# Side-chain swaps in a minibinder against ureidoglycolate lyase

The starting design is a 69-residue minibinder that rests two helices and their connecting loop against ureidoglycolate lyase from Pseudomonadota.

Target sequence: MLRIQPRPLTRENFAPFGDVIQIDGSEQFEINSGYTTRVHDLIDIQLDGEDARPQLSFFLGRPRPLEIVTLEKHPLGSQAFYPVEDKRWLVVVAIEPEAESVRAFWASGRQGINYHRDIWHHPLLVLEPQQFVIIDRGGDGPNCDERELDTAVLIEISG

Starting design: GERELNHMARRVRKLQKFELEKLEPEFKKTLAIAIKKAIARLKRNNPDGNPRAQRLIAAFSELLAKAES

Modelled complex:
């Protein structure tokens, strides 16, 4: 069993895996006669396969064990997550479906992410009940590959 | 297809905004793997030498050199 501690989520550290959704460091400009600031173009919505279309959903997440044993990926579409409540949460990804490749990030309650297509990740991982807005692919064809890790990875959060 | 090339172009533009040579070694290593996978996918999906795909492969190759520096 490997043990890892989450690192802070940044655009630079997450760049191999996808996009970070946050106000800071984003292109911003005034619209609506100065009454609205547009925080512009935060994610790449990726769609492939027959009859692909974007879908918006809520996920009502519940806490689950921090022992990572399985990863999944969506070969035909990106999947964006943005938290509704301002509570920190965990993002777990891997460049390869192997325990040594697993990386964990602390996302604040003001940070979301967009997994690019075909990126290994763990399902939604929260410390307490937490709602998310989701944008992902609707369409035909299989879109969920799963792999068991060679050994479990424990995410240690008590620091 | 055309959608894949669009997504790859956006990835190149996003990565070009970072000072990749100044990133932490662990991040550089992970990013290098991701870039190699992108190049392999472009070659696999465009075996006939599509000019746009070739330009994207070249751009990713320059980014890879920075990530491995």
């Amino acid at each position: 069993m490997l043990r890892i501690q989450p690192r802070p989520l940044t655009r630079e550290n997450f760049a191999p895996f996808g996009d970070v959704i946050q106000i800071d460091g984003s292109e911003q400009f005034e619209i609506n006669s100065g009454y609205t600031t547009r925080v512009h173009d935060l994610i790449d919505i990726q769609l492939d396969g027959e009859d692909a279309r974007p879908q918006l959903s809520f996920f009502l997440g519940r806490p689950r064990p921090l022992e990572i044993v399985t990863l999944e990926k969506h070969p035909l579409g990106s999947q964006a997550f943005y938290p509704v409540e301002d509570k920190r949460w965990l993002v777990v990804v891997a460049i390869e479906p192997e325990a040594e490749s697993v990386r964990a990030f602390w996302a604040s309650g003001r940070q979301g992410i967009n997994y690019h297509r075909d990126i290994w990740h763990h399902p939604l991982l929260v410390l307490e009940p937490q709602q998310f807005v989701i944008i992902d692919r609707g369409g035909d064809g299989p879109n969920c590959d799963e792999r068991e890790l060679d050994t479990a990875v424990l995410i240690e959060i008590s620091g | 297809g055309e959608r894949e090339l669009n997504h790859m172009a956006r990835r190149v533009r996003k990565l070009q905004k970072f000072e990749l040579e100044k990133l932490e070694p662990e991040f550089k290593k992970t990013l290098a793997i991701a870039i190699k996978k992108a190049i392999a996918r472009l070659k696999r999906n465009n075996p006939d030498g599509n000019p746009r795909a070739q330009r994207l492969i070249a751009a990713f190759s320059e980014l890879l050199a920075k990530a491995e520096s």

Binder helix 1 faces an acidic stretch, pairing R10 with target D41 and D44, and K14 with target D19. The loop and helix 2 lie along a helical patch spanning target R11 to F17, with salt bridges on either side.

All structures and outcomes here come from computation, with nothing measured in a lab. Each step makes one swap in the working design, the best variant so far.

## Step 1: N50H

Binder N50 sits in a loop, with no lasting target contact. What does histidine do there?

Result: Predicted affinity is about the same. Histidine also stays clear of the target, and N50 is kept.

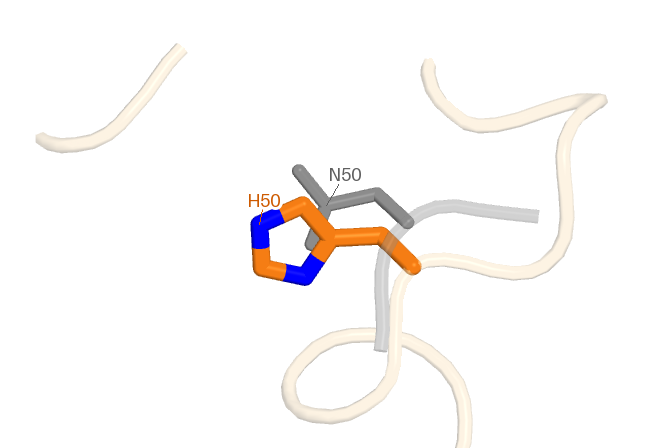
N50H, with the old side chain gray and the new one orange; target residues, blue in close-ups, are too distant to be drawn. The close-ups each come from a single predicted structure, whose polar contacts are dashed; some don't hold up in repeat predictions, and the text doesn't count them.

## Step 2: F18E

In the binder's connecting loop, F18 lies against target R11, E12 and A15. How does glutamate fare in its place?

Result: Predicted affinity is lower, so F18 stays. The swap puts a negative charge near target E12, and repulsion between the acids is the likely cost.

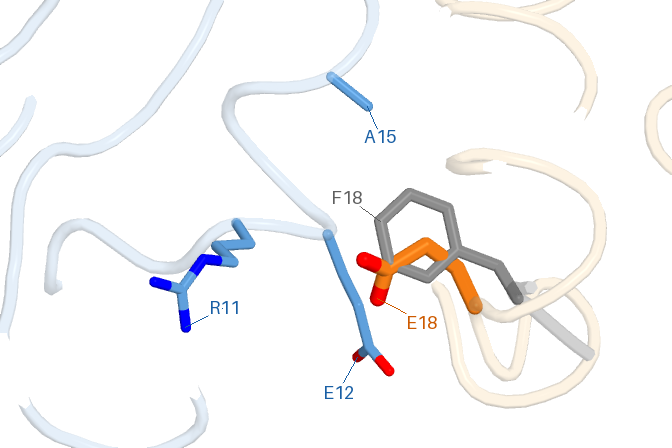
F18E beside target R11, E12 and A15.

## Step 3: T30I

T30, on binder helix 2, touches target P16 and F17. What happens when it becomes isoleucine?

Result: Predicted affinity is higher, and T30I joins the working design. Isoleucine keeps those contacts and reaches target I95 and R103. A larger side chain with no hydroxyl probably fills this mostly nonpolar patch better. Elsewhere, binder F27 meets target F105, and binder R41 shifts its salt bridge from target D118 to D48.

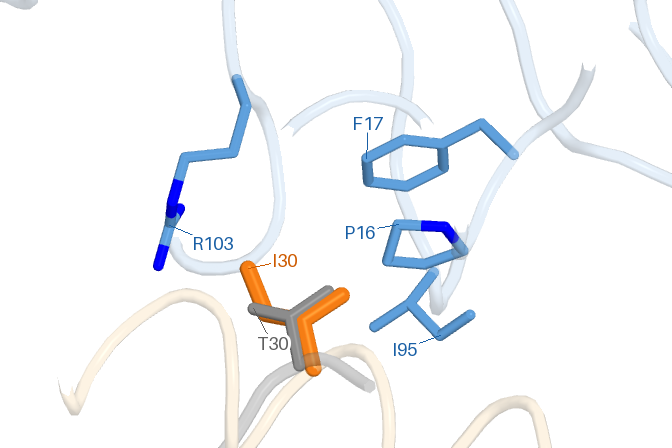
T30I with target P16, F17, I95 and R103.

## Step 4: R3F

In the working design, R3 on helix 1 hydrogen-bonds to the backbone of target L47. Does phenylalanine change anything?

Result: Predicted affinity holds level, and R3 remains. The ring finds no stable partner. Binder H7 gains a hydrogen bond to target Q46 and contact with H116, while binder R41 loses its bridge to target D48. These shifts may cancel, or each may matter little.

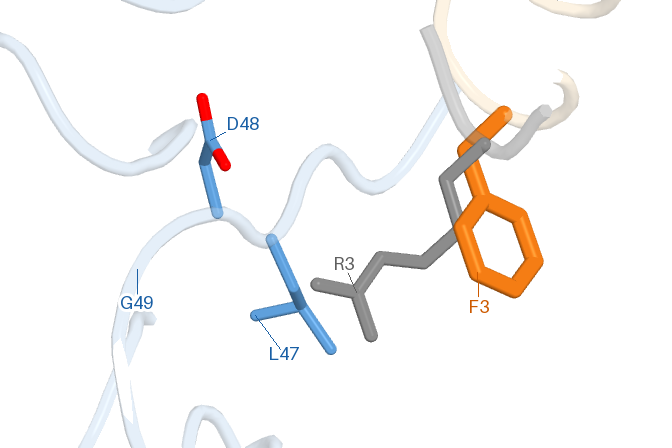
R3F near target L47, D48 and G49.

## Step 5: R11Y

Binder R11, on helix 1, only grazes target A15, P16 and H116. How does tyrosine compare?

Result: The swap gives higher predicted affinity and is carried forward. Tyrosine hydrogen-bonds to the backbone of target A15 and leans on H116, so a rigid ring with a polar tip may fit better than flexible arginine. Neighbouring changes could also contribute: binder R10 and K14 gain hydrogen bonds to the backbones of target D41 and G18 respectively, though R10 loses its salt bridge to target D44.

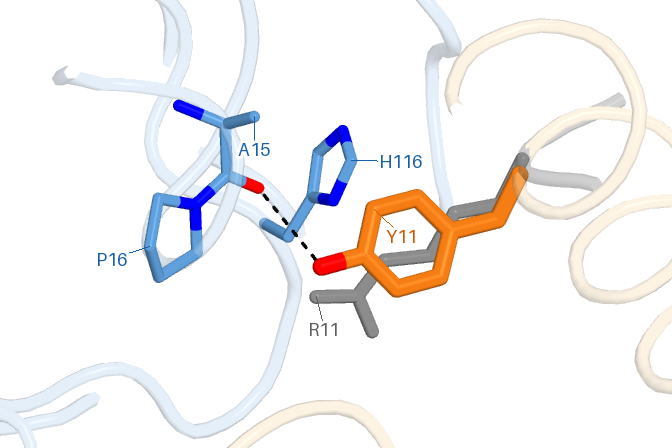
R11Y with target A15, P16 and H116.

## Step 6: R44K

Binder R44, on helix 2, has no regular partner on the target. What does lysine do here?

Result: There is no real change in predicted affinity. Lysine keeps the positive charge and likewise stays off the target. R44 is retained.

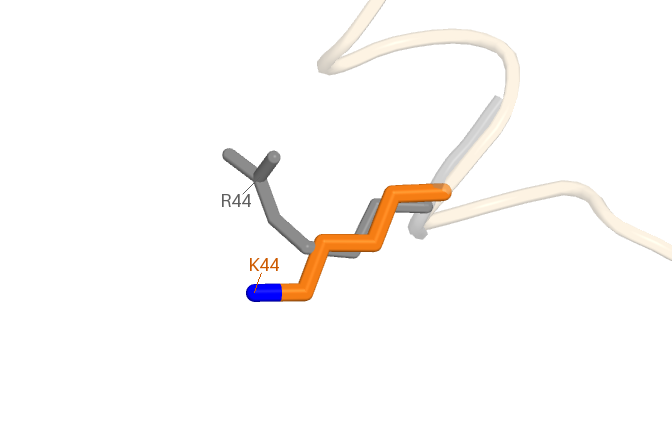
R44K, with no target residue near enough to draw.

## Step 7: F27W

F27, on binder helix 2, sits against target R7, N13 and F105. What follows from a larger ring?

Result: Predicted affinity is essentially unchanged, and F27 stays. Tryptophan keeps those contacts, reaches target R103 and hydrogen-bonds to N13. The new bond may only repay the cost of displacing water from polar groups.

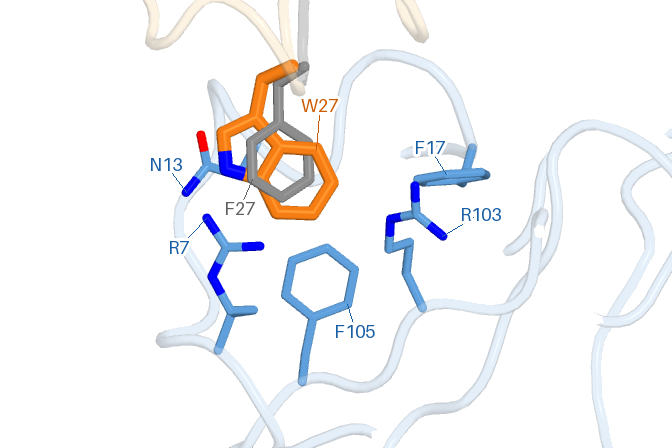
F27W among target R7, N13, F17, R103 and F105.

## Step 8: E26N

E26, on binder helix 2, forms salt bridges with target R7 and R103 and rests against the latter. How does asparagine fare?

Result: Predicted affinity comes out lower. Shorter and uncharged, asparagine keeps no consistent contact, which suggests that these arginines favor a negative charge within reach. The working design keeps E26.

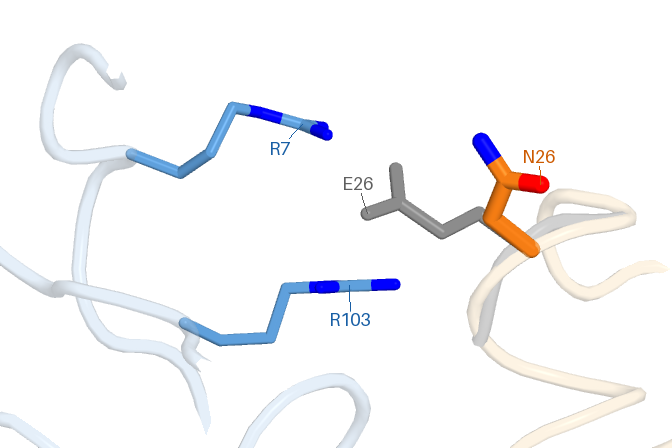
E26N with target R7 and R103.

## Step 9: F18I

Binder F18 still lies in the loop against target R11, E12 and A15. What if it becomes isoleucine?

Result: Predicted affinity hardly moves, and F18 is kept. Isoleucine only brushes target E12 and A15, so the ring's close fit seems dispensable. That points to charge, more than lost packing, as glutamate's problem in step 2.

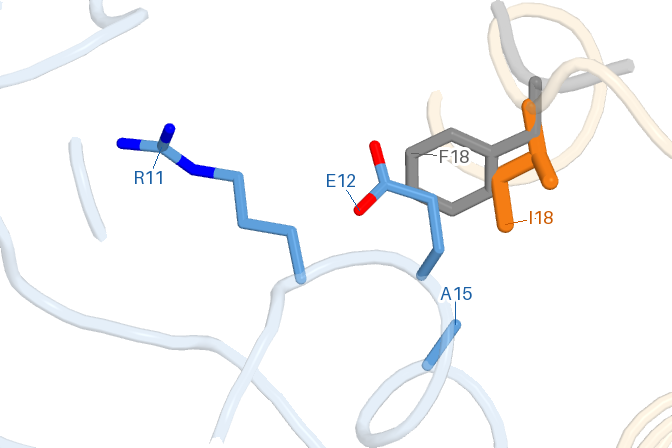
F18I beside target R11, E12 and A15.

## Step 10: V12A

V12, on binder helix 1, makes no sustained target contact. Does trimming it to alanine matter?

Result: The two designs have similar predicted affinity. Alanine does not engage the target either, and V12 remains.

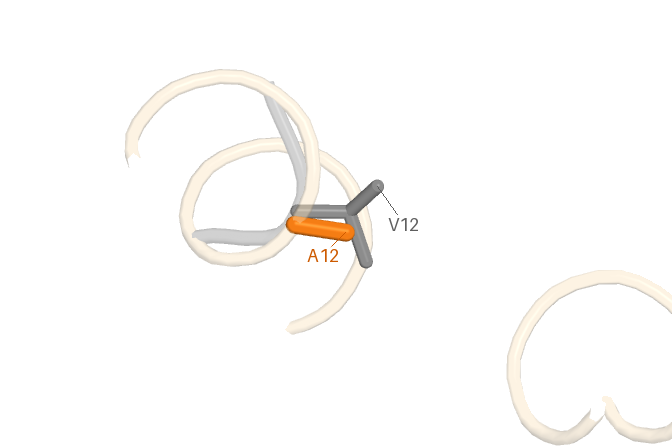
V12A, with no target residue within drawing distance.

## Step 11: R41A

R41, on binder helix 2, now touches target R117, placing positive charges side by side. What does alanine do?

Result: Predicted affinity stays about level, so R41 is kept. Alanine is out of touch with the target. Relief from repulsion may offset the lost contact, or the position may contribute little.

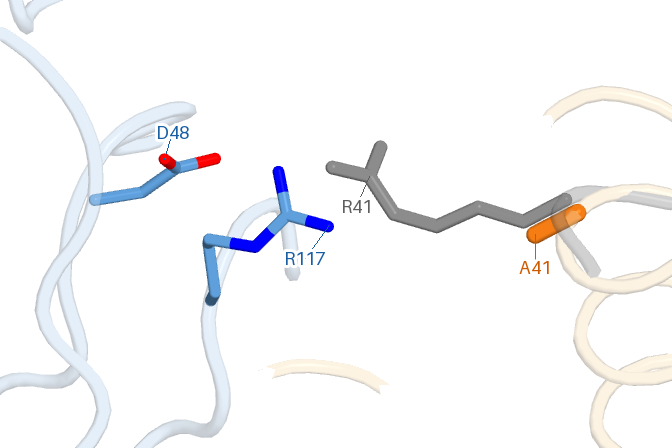
R41A near target D48 and R117.

## Step 12: R41S

What if the same binder arginine, still next to target R117, becomes a small, polar serine?

Result: Again predicted affinity is much the same, and R41 stays. Serine makes no lasting contact. Together with alanine, it suggests that the interface depends little on this side chain.

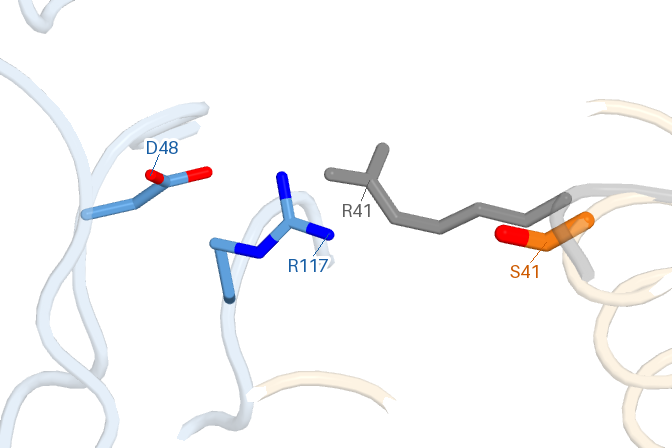
R41S near target D48 and R117.

## Step 13: I33L

I33, on binder helix 2, rests on target I95. How does its isomer leucine compare?

Result: Predicted affinity is comparable, and I33 is retained. Leucine still meets target I95, although binder K37 loses its hydrogen bond to that residue's backbone. Either branched, nonpolar shape appears to serve.

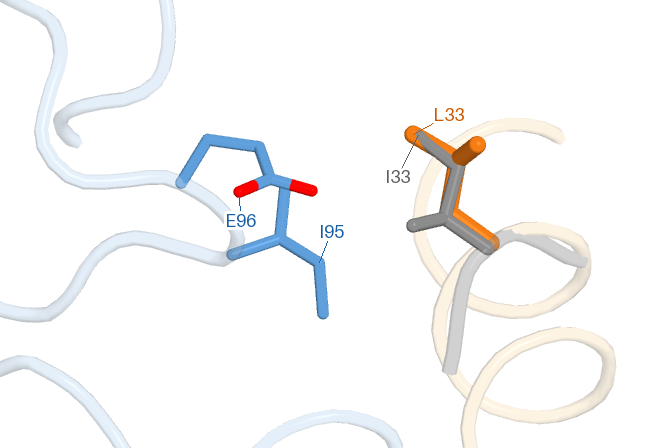
I33L with target I95 and E96.

## Step 14: R3L

Binder R3 on helix 1 still hydrogen-bonds to the backbone of target L47. What happens with leucine?

Result: The swap leaves predicted affinity about where it was, so R3 stays. Leucine merely skims target L47. As with phenylalanine, giving up the hydrogen bond seems to cost little.

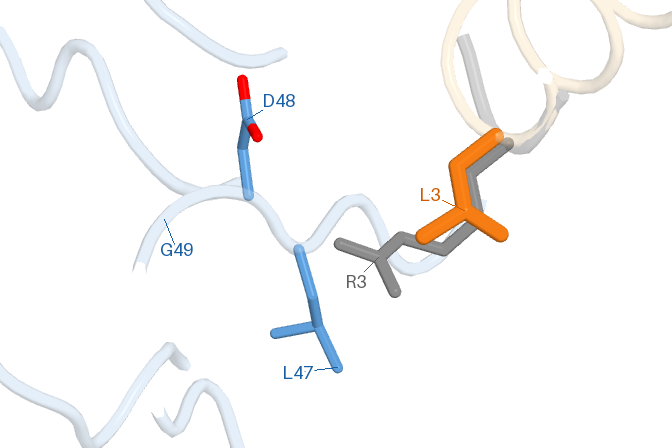
R3L near target L47, D48 and G49.

## Step 15: I33P

Binder I33 meets target I95 from within helix 2. What does proline do at this position?

Result: Predicted affinity is far lower, and I33 stays. Proline scarcely reaches target I95, and binder Y11 loses contact with target H116. Proline lacks the backbone NH needed for helical hydrogen bonding, so it probably distorts the helix as well as thinning the contact. Leucine, which suits helices, carries no such penalty.

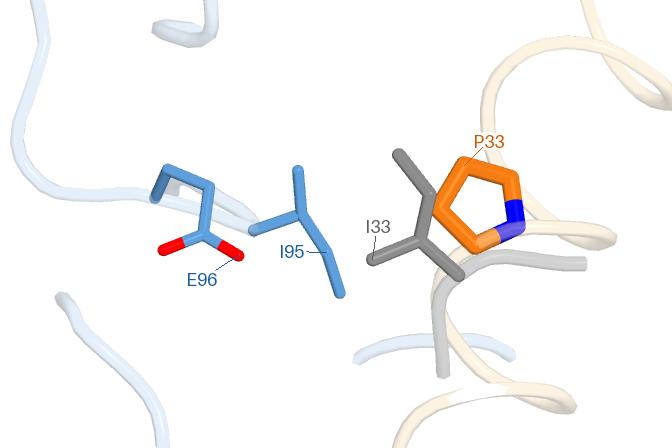
I33P with target I95 and E96.

## Step 16: L31H

L31, on binder helix 2, lies against target A15 and P16. How does histidine fare?

Result: Predicted affinity is higher, and L31H enters the working design. Histidine stays against target P16 and hydrogen-bonds to the backbone of E12, a pairing of ring contact and polar bond that plausibly explains the gain. Meanwhile, binder Y11 loses its hold on target A15 and H116, and binder L23 parts from target E12.

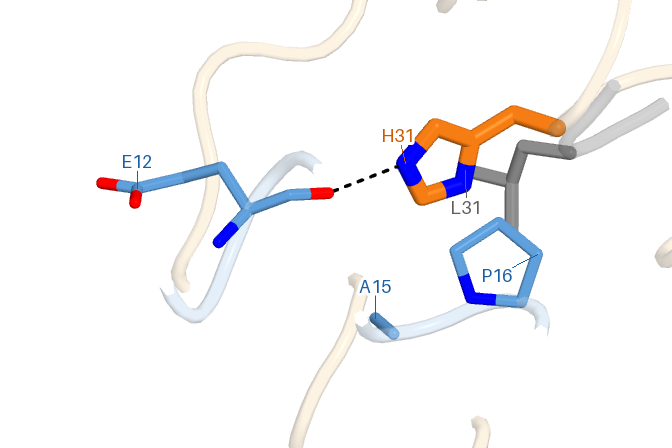
L31H with target E12, A15 and P16.

## The final design

The best design of the series carries T30I, R11Y and L31H, and its predicted affinity is far higher than the starting design's. Its interface is modelled with confidence.

Final sequence: GERELNHMARYVRKLQKFELEKLEPEFKKIHAIAIKKAIARLKRNNPDGNPRAQRLIAAFSELLAKAES

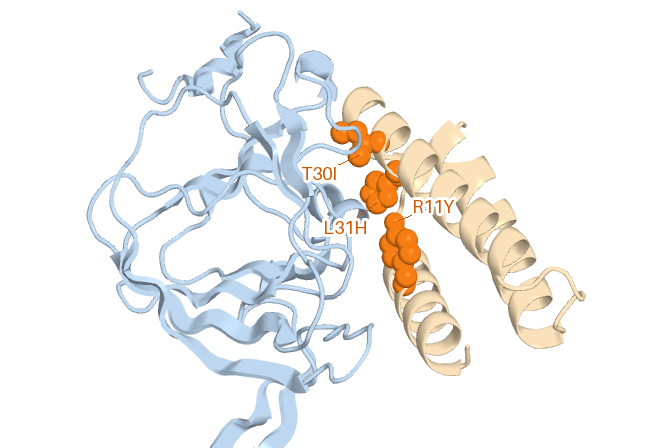
The whole final complex, with the target pale blue, the binder pale orange and the side chains changed by R11Y, T30I and L31H as orange spheres.

## What this target wants from a binder

The predictions favor an unbroken helix 2 covering target P16, F17 and I95. On the binder, that means isoleucine at 30, isoleucine or leucine at 33, and histidine at 31 to reach the target's backbone. Either phenylalanine or tryptophan serves at 27, beside a glutamate at 26 that pairs with target R7 and R103.

On helix 1, the predictions favor tyrosine over arginine at 11, though its contacts fade once H31 is present and its value there is untested. Binder H7, R10, K14, E24 and K37 supply polar contacts, and A34 sits against target P16, but none of these is varied. Binder positions 3, 12, 41, 44 and 50 appear indifferent to the swaps tried.

The changes to avoid, by these predictions, are an acid at binder 18 next to target E12, a short neutral side chain at 26 and, above all, proline at 33.